Engineer: The target is a DUF3617 domain-containing protein from Paracoccaceae.
Target sequence: MIARAGLAMALMSGAAIAQTVQPSDFNGDWTAGDPSACVLFRDSENFAMRIENGVMQGLESSCDMRDPVPVRGMGALLFDMSCGGEGETWTYRALFMQDGPDHLILVQDGLAQTLSRCLNTQPSGAGTPSK
Starting binder, an antibody Fv with heavy and light chains: VH: QVQLKESGPGLVAPSQSLSITCTVSGFLLINARIHWVRQPPGKGLEWLGVILSHGKEKYNSALMSRVSISKDNSKSQVFLKMKSLQTDDTAMYYCARVRSSRDTKKYEILYWGQGTSVTVSS VL: QAVVTQESALTTSPGETVTLTCRSSTGAITTSNHANWVQEKPDHLFTGLIGGSGIRIPGVPARFSGSLIGDKAALTITGAQTEDEAIYFCALIINNVIVFGGGTKLTVL

In silico complex, binder last:
């Protein structure tokens, strides 16, 4: 009698398995500035980069986030970043780590930075686009 | 607030080397390209070179044997080094933030440092 | 190697419209040359005015405008003011290389 009740409560604790981070968990608009005033793709103190469908789009670059490798127990993925922009192509390795639902820790080239998820984002080309 | 500030030695003897530091704030240097420009007294502007966001460098072909640019993203610093100085290297030295807008794909010389004076004199 | 040429000096009066020009030795200036305009004021103060799209950089007064006219880039100051007395540089940007013009000294009398 008692062993059956204990088993049921242990099964209800299976939420720990859902802690595995997926590449899509990093989707969103991210800023080092004020997350209530994000501006996509403009050189502004509230500049925001966009991560969507395995692509990180920055101010002057677009990077494919390739070959994700989980970092056990850290809520993080390693990516091989394949980038184009500035008239060049390049690659680097980066760590992307969740810090709650609204913060991202990004580590690359000896720099660790915390980015905030944008609460409100102005669309690119804050005017009428070419069409 | 975006700022760029140059810091250099002021006075340098001929044949010696120059080192100038550009310290930036208000943007992440890892996402940015930084250009170096100088102005000799009473003269126009001369482009020295650029370091791109990912670290590739380009230089003025007339000066490339004497000039190097590097950066430290974690300190938000860009470095200009120049060797074998002569008196005609006397100038104001500037770093500038230049970007390519993703909307228009056009380059903008957006922000300038205040400049630092370098005098090459015995 | 491109040589960028500007008027050496121009004189205007407060309230007048003045146009500064910029030409390249290698041919017509097009949108692919990314013509920029930069102002130098006393004590070596440099300020960007016009980017390669012909658009004013944020904070620049509306009296400044950039355009392409014929083979040249142009900076127009509509209703010049005494504080507009400065040196104005044209800059072409090609493959991350900047080529500056010689600068135009604008006098406002």

Analyst: Every structure here, and every effect on binding, is a computational prediction and not a laboratory measurement.

Engineer: Trial 1 makes two swaps, numbering each chain straight through: heavy Ser100→Ile in CDR-H3 and light Asn96→Asp in CDR-L3. If both go into the binder, is the complex predicted to be more or less stable?

Analyst: Less stable, by a large predicted margin. In the starting design, the backbone of heavy Ser100 hydrogen-bonds to target Glu60, and the side chain of light Asn96 hydrogen-bonds to the backbone of target Glu86. With both swaps the model no longer settles on a pose it trusts, so there are no new contacts to read. Asp96 may suffer from sitting near an acidic glutamate, but the two swaps can't be separated. The start remains the current lead.

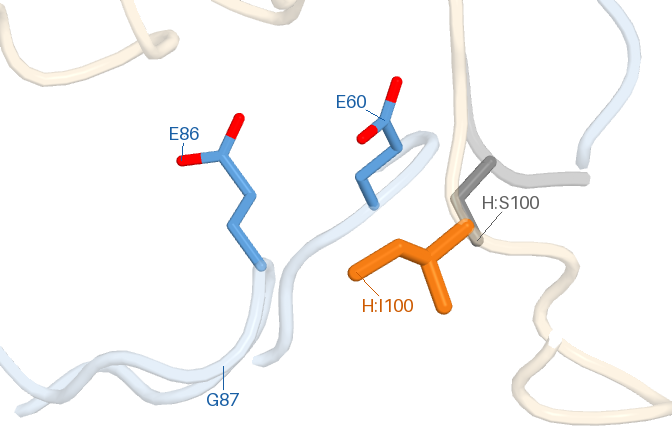
Heavy Ser100→Ile with target Glu60, Glu86 and Gly87; the old side chain is gray, the new one orange and the target's residues blue. Each close-up shows one of several predicted models, with close polar atoms joined by dashes; the discussion ignores those that don't recur across predictions.

Engineer: Trial 2 is light Asn95→Asp, in CDR-L3. Weaker or stronger, by prediction?

Analyst: Neither; predicted binding is about the same. Asn95 has no lasting contact with the target, and Asp95 doesn't find one. That fits a flat result, since a side chain away from the interface has little to gain or lose there. The current lead stays unchanged.

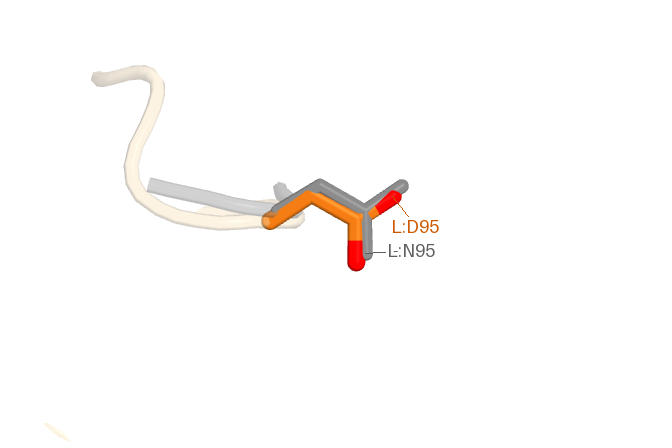
Light Asn95→Asp, with no target residue close enough to be drawn.

Engineer: Trial 3 is heavy Leu52→Asp, in CDR-H2. Does predicted binding rise?

Analyst: No, it is predicted to fall, plainly. Leu52 lies against target Glu86 and Glu88, and Asp52 keeps neither contact. The likely reason is charge: an acidic side chain is a poor neighbor for two glutamates. The swap is dropped.

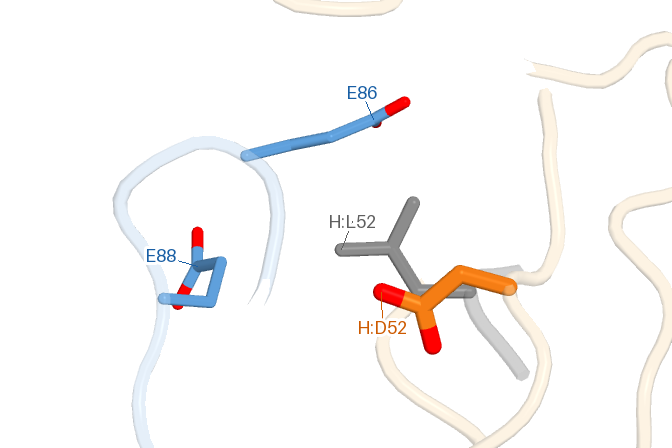
Heavy Leu52→Asp with target Glu86 and Glu88.

Engineer: Trial 4 pairs two CDR-H1 swaps, heavy Asn31→Asp and heavy Arg33→Tyr. Are they tolerated without loss of predicted affinity?

Analyst: No, the predicted loss is large. Asn31 only grazes target Phe47 and Glu60. Arg33 does more, forming a salt bridge with Glu60 and resting against Glu86. With both swaps, no reliable pose emerges. Tyr33 can't replace the positive charge that faces those glutamates, which may explain much of the loss, though Asp31 could contribute too. The current lead stands.

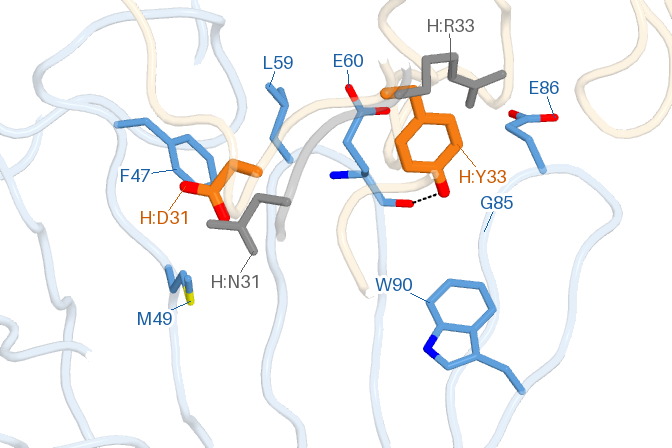
Heavy Arg33→Tyr and heavy Asn31→Asp, with target Phe47, Met49, Leu59, Glu60, Gly85, Glu86 and Trp90.

Engineer: Trial 5 is heavy Ser101→Asp, in CDR-H3. What happens to predicted affinity for the target?

Analyst: It is predicted to rise, a plain gain. Neither Ser101 nor Asp101 shows a lasting contact with the target. The one recorded change is next door, where heavy Ser100 now also rests against target Glu60. That is thin evidence, so the contacts don't really explain the gain. Asp101 joins the current lead.

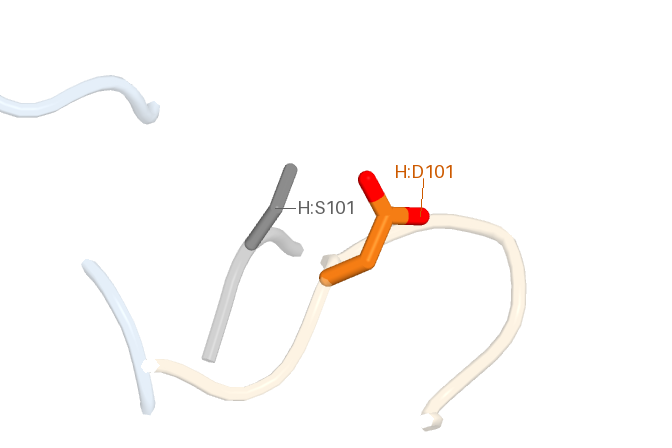
Heavy Ser101→Asp, with no target residue close enough to be drawn.

Engineer: Trial 6 returns to CDR-H2 with heavy Leu52→Arg. Is the complex predicted to be more or less stable?

Analyst: Less stable, and by a lot in the prediction. Arg52 does form salt bridges with target Glu86 and Glu88, where Leu52 had simply lain against them. But the whole pose shifts. Heavy Arg33 loses its contact with Glu86, and heavy Ser53 loses both of its hydrogen bonds to that residue. The new charge pairs probably don't repay the displacement caused by a larger side chain. Leu52 stays.

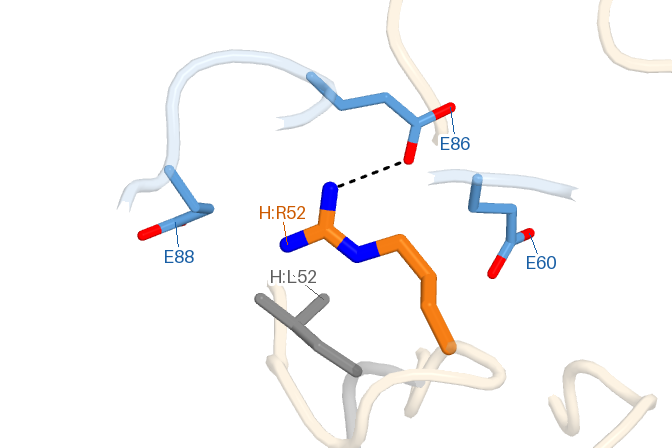
Heavy Leu52→Arg with target Glu60, Glu86 and Glu88.

Engineer: Trial 7 combines heavy Phe27→Trp in CDR-H1 with heavy Arg97→His in CDR-H3. Weaker or stronger, by prediction?

Analyst: Weaker, a plain predicted drop. Phe27 makes only a glancing contact with target Asp43, while Trp27 settles against Asp43, Ser44 and Phe47. Arg97 goes the other way: its salt bridges with Asp43 and Glu60 disappear, and His97 just grazes Asp43. Heavy Ser100 gains a hydrogen bond to Glu60, while heavy Arg99 loses its contact there. The lost salt bridges may outweigh Trp27's added surface, but the pair isn't tested apart. Neither swap is kept.

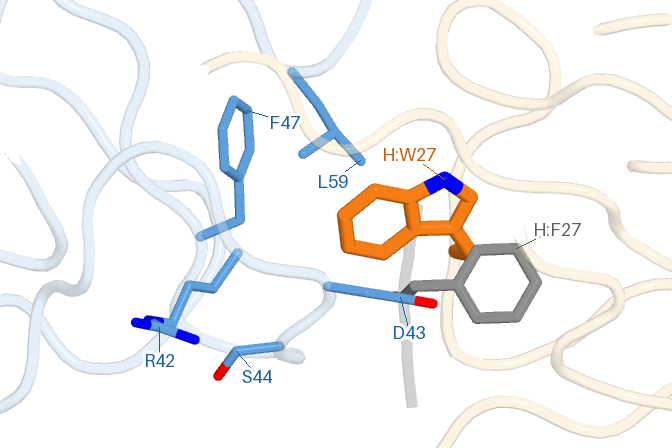
Heavy Phe27→Trp with target Arg42, Asp43, Ser44, Phe47 and Leu59.

Engineer: Trial 8 is heavy Arg102→Trp, in CDR-H3. Does predicted binding rise?

Analyst: No, it is predicted to stay flat. Arg102 lies against target Phe41; Trp102 instead covers Gln57, Ser61 and Ser62. Heavy Ser100 loses its contact with Glu60. This looks like one set of contacts traded for another, with no clear net gain. Arg102 stays in the current lead.

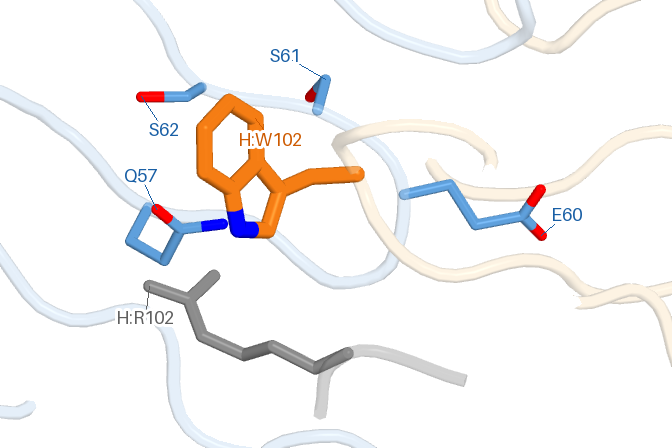
Heavy Arg102→Trp, the old binder laid onto the new pose, with target Gln57, Glu60, Ser61 and Ser62.

Engineer: Trial 9 repeats heavy Arg102→Trp and adds light Val97→Pro, in CDR-L3. Is the pair tolerated without loss of predicted affinity?

Analyst: Yes, and predicted affinity even improves, plainly. Trp102 now lies across target Gln57, Glu60, Ser61, Ser62 and Ser130. Light residue 97 has no lasting target contact as either Val or Pro. There are costs: heavy Arg33 loses its contact with Glu86, and heavy Arg99 and Ser100 lose theirs with Glu60. Trp102 alone is flat against the same lead, so the gain appears only with Pro97 present. Proline may help by stiffening its loop, but it isn't tried alone. Both swaps join the current lead.

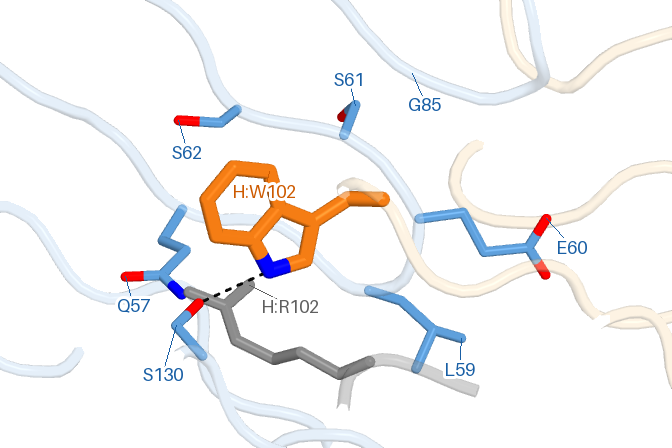
Heavy Arg102→Trp, the old binder laid onto the new pose, with target Gln57, Leu59, Glu60, Ser61, Ser62, Gly85 and Ser130.

Engineer: Trial 10 makes two heavy swaps, Ser53→Phe in CDR-H2 and Ser100→Lys in CDR-H3. What happens to predicted affinity?

Analyst: It is predicted to fall sharply. Ser53 makes a backbone hydrogen bond and a second hydrogen bond to target Glu86; Phe53 has neither, and leans on Glu60 and Trp90. Ser100 is similarly bonded to Glu60, while Lys100 lies against Glu86. The pose shifts, costing heavy Leu52 its contact with Glu86, heavy Arg97 its salt bridge with Glu60, and heavy Trp102 its contact with Ser61, though Trp102 picks up Phe41. Two bulky side chains replacing small serines may force that shift. Both serines stay.

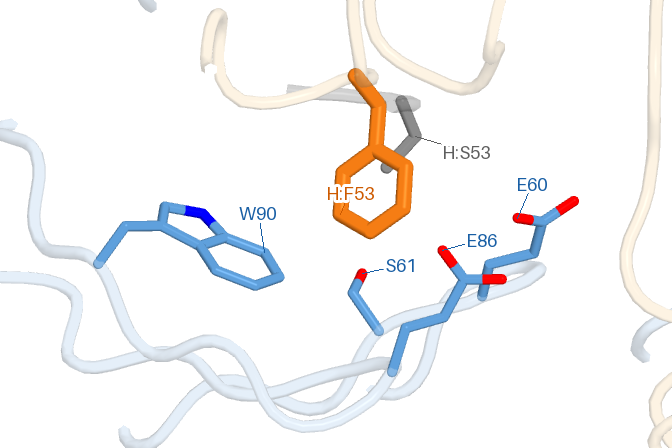
Heavy Ser53→Phe with target Glu60, Ser61, Glu86 and Trp90.

Engineer: Trial 11 has four swaps: heavy Asn31→Tyr in CDR-H1, heavy Val98→Ile in CDR-H3, light Asn33→His in CDR-L1 and light Asn95→Asp in CDR-L3. More or less stable, by prediction?

Analyst: More stable, a plain predicted gain. The visible change is at heavy 31. Asn31 had only glancing contact with target Leu59 and Glu60; Tyr31 lies against Met49 and hydrogen-bonds to Gln108 and Gln113. Heavy 98 touches Glu60 lightly before and after, and the two light-chain positions have no lasting contact either way. Tyrosine's aromatic surface and polar group suit that neighborhood, a plausible reason, but the four swaps aren't separated. All four join the current lead.

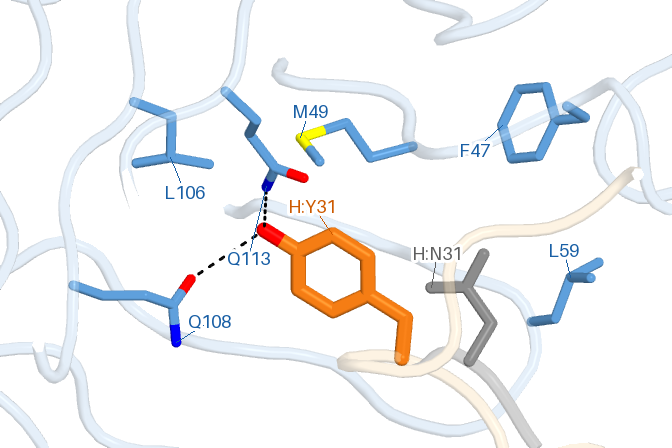
Heavy Asn31→Tyr with target Phe47, Met49, Leu59, Leu106, Gln108 and Gln113.

Engineer: Trial 12 is heavy Glu108→Thr, late in CDR-H3. Weaker or stronger?

Analyst: Stronger, as predicted, by a plain step. Yet neither Glu108 nor Thr108 has a lasting target contact, and the only change listed is a loss: the backbone hydrogen bond from heavy Ser100 to target Glu60. The contacts leave this gain unexplained. Thr108 joins the current lead.

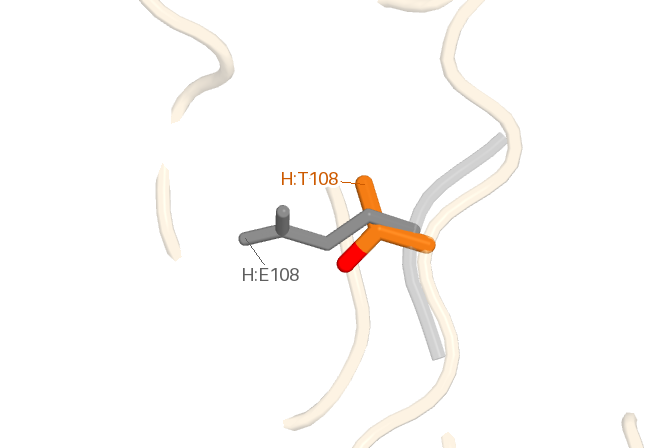
Heavy Glu108→Thr, with no target residue close enough to be drawn.

Engineer: Trial 13 pairs two CDR-H1 swaps, heavy Phe27→Met and heavy Tyr31→Asp. Does predicted binding rise?

Analyst: No, it falls a long way in the prediction. Phe27 touches target Glu45 lightly, and Met27 rests on Asp43. Tyr31 gives up Met49 and its hydrogen bond to Gln108. Asp31 lies against Gly58 and Glu60, and its side chain hydrogen-bonds to Ser61 and to the backbones of Leu59 and Glu60. Heavy Ser53 and Ser100 also gain contacts with Glu60, but heavy Arg33 loses its salt bridge there. An added negative charge beside Glu60 may be the problem, though Met27 can't be ruled out. Both swaps are dropped.

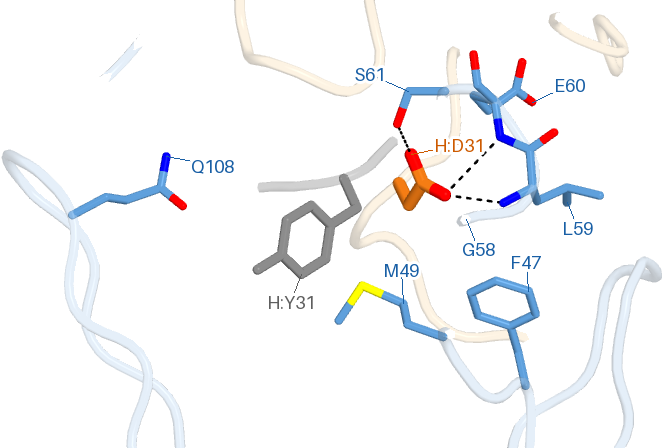
Heavy Tyr31→Asp with target Phe47, Met49, Gly58, Leu59, Glu60, Ser61 and Gln108.

Engineer: Trial 14 has heavy Phe27→Met in CDR-H1, heavy Leu52→Asp and Ser53→Asp in CDR-H2, and light Asn96→Arg in CDR-L3. Are they tolerated without loss of predicted affinity?

Analyst: No, the predicted loss is large. Met27 again rests on target Asp43. Asp52 drops Leu52's contacts with Glu86 and Glu88, and Asp53 swaps Ser53's hydrogen bonds to Glu86 for one to Ser61. Light Asn96 has no lasting contact in this lead, whereas Arg96 forms a salt bridge with Glu88. The pose shifts, and heavy Tyr31 loses its hydrogen bond to Gln108. Two new acids near the glutamates are a likely burden, but the blame can't be divided. The current lead is unchanged.

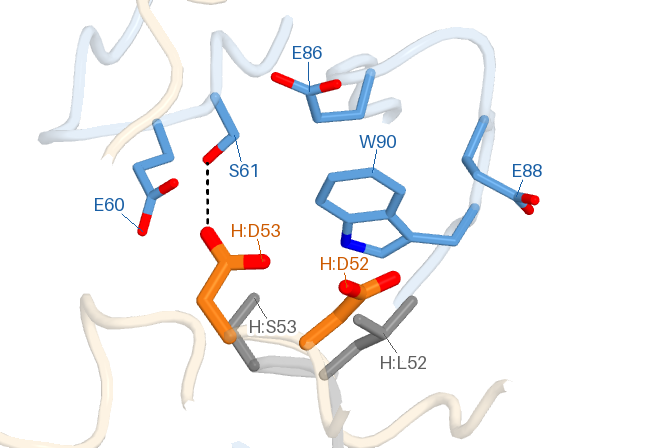
Heavy Ser53→Asp and heavy Leu52→Asp, with target Glu60, Ser61, Glu86, Glu88 and Trp90.

Engineer: Trial 15 has four heavy swaps: Arg33→Lys in CDR-H1, Leu52→Gly in CDR-H2, and Ser100→Arg and Tyr111→His in CDR-H3. What happens to predicted affinity?

Analyst: It is predicted to fall heavily. Arg33 bridges target Glu60 and Glu86, but Lys33 pairs only with Glu60. Gly52 loses Leu52's contacts with Glu86 and Glu88. Residue 100 makes only light contact either way, and His111 loses Tyr111's faint touch on Glu45. The pose shifts, and heavy Lys58 and Arg97 lose salt bridges with Glu88 and Glu45. Glycine's lack of a side chain probably hurts, though four swaps share the result. None is kept.

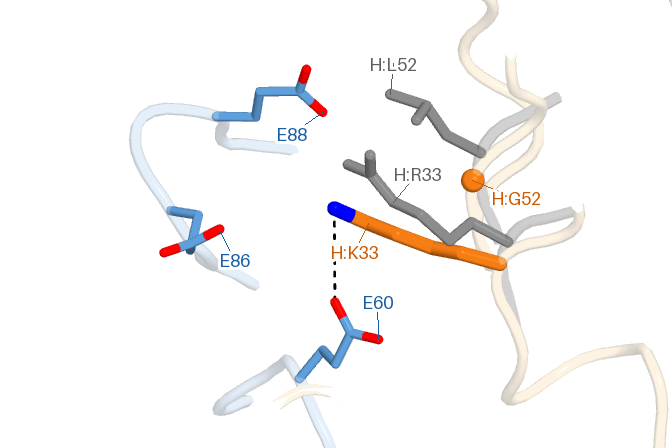
Heavy Arg33→Lys and heavy Leu52→Gly, with target Glu60, Glu86 and Glu88.

Engineer: Trial 16 pairs heavy Arg33→Lys with heavy Trp102→Gln, in CDR-H3. More or less stable, by prediction?

Analyst: Less stable, a plain predicted drop. Lys33 keeps a salt bridge with target Glu86 but loses the one with Glu60. Trp102 covers Arg42, Gln57, Glu60, Ser61 and Ser62, and its side chain hydrogen-bonds to the backbones of Gly58 and Ser61; Gln102 reaches only Glu60 and Ser61. Heavy Ser100 gains hydrogen bonds to Glu60 and Glu86, while heavy Ser53 loses both of its own to Glu86. Glutamine's smaller, non-aromatic surface may account for part of the drop. The current lead keeps Arg33 and Trp102.

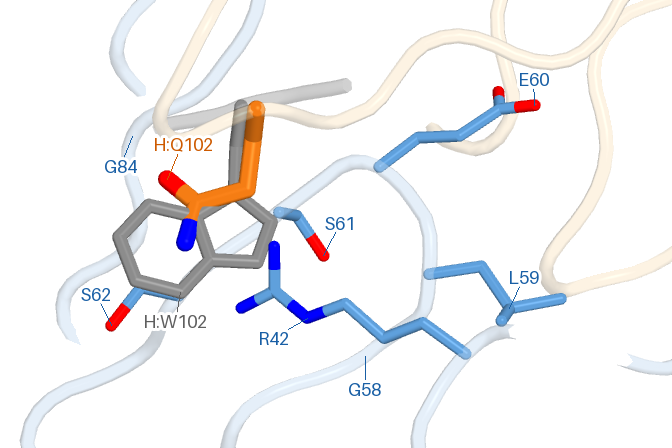
Heavy Trp102→Gln with target Arg42, Gly58, Leu59, Glu60, Ser61, Ser62 and Gly84.

Engineer: Trial 17 makes two CDR-H1 swaps, heavy Ile30→Leu and heavy Tyr31→Leu. Weaker or stronger?

Analyst: Neither; predicted binding is about equal. Leu30 keeps Ile30's contacts with target Gln108 and Leu111. Leu31 gives up Met49 and the hydrogen bond to Gln108, and lies against Ala48 instead. Greasy side chains seem to suit this patch, which may be why the pair costs so little. The swaps aren't adopted.

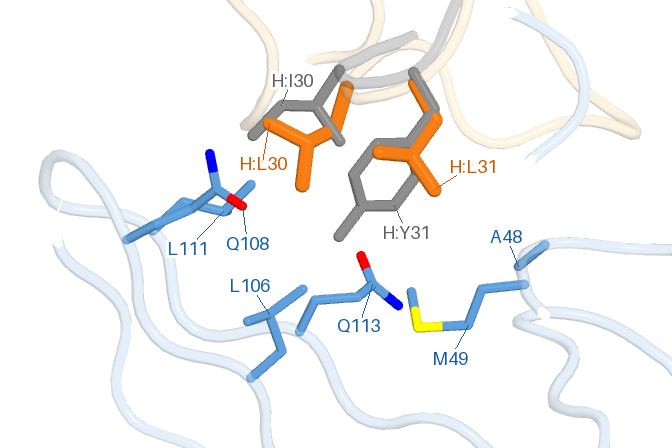
Heavy Tyr31→Leu and heavy Ile30→Leu, with target Ala48, Met49, Leu106, Gln108, Leu111 and Gln113.

Engineer: Which design finishes best, and what does it carry?

Analyst: The lead from trial 12, predicted to bind far better than the start. Its heavy chain carries Asn31→Tyr, Val98→Ile, Ser101→Asp, Arg102→Trp and Glu108→Thr; its light chain carries Asn33→His, Asn95→Asp and Val97→Pro.
Final sequence: VH: QVQLKESGPGLVAPSQSLSITCTVSGFLLIYARIHWVRQPPGKGLEWLGVILSHGKEKYNSALMSRVSISKDNSKSQVFLKMKSLQTDDTAMYYCARIRSDWDTKKYTILYWGQGTSVTVSS VL: QAVVTQESALTTSPGETVTLTCRSSTGAITTSHHANWVQEKPDHLFTGLIGGSGIRIPGVPARFSGSLIGDKAALTITGAQTEDEAIYFCALIIDNPIVFGGGTKLTVL

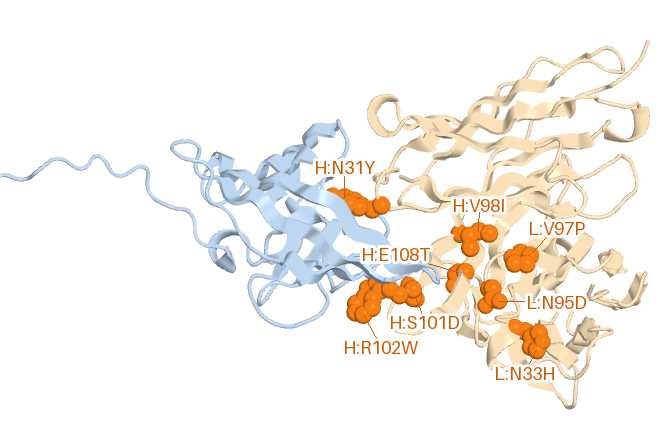
The whole final complex, target pale blue and binder pale orange, with the side chains that differ from the start as orange spheres.

Engineer: What does this target want from a binder?

Analyst: The predictions favor a heavy chain that answers an acidic surface with well-placed positive charge. Arg33 pairs with target Glu60 and Glu86, Arg97 with Glu45 and Glu60, and Lys56 and Lys58 with Glu88. Replacing Arg33 or Arg97 appears only in losing combinations, so their individual worth is likely but unproven.

More positive charge isn't automatically better. Position 52 favors leucine: Asp alone and Arg alone both lose, and Gly loses in company. Positions 53 and 100 favor small serine; every replacement there sits in a losing combination.

At the other edge, heavy 30 and 31 favor greasy or aromatic side chains against Met49, Gln108 and Leu111. Tyr31 and Leu31 look interchangeable, at least with Leu30 alongside the latter, while Asp31 appears in two heavy losses. Trp102 offers broad cover from Arg42 to Ser62, but its predicted gain comes only alongside light Pro97.

Avoid acids facing Glu60, Glu86 and Glu88. Near Arg42 they can fit: in the final model, heavy Asp101 and Asp103 both form salt bridges with it. The light chain makes no listed contacts in that model, and the gain from Thr108 remains unexplained.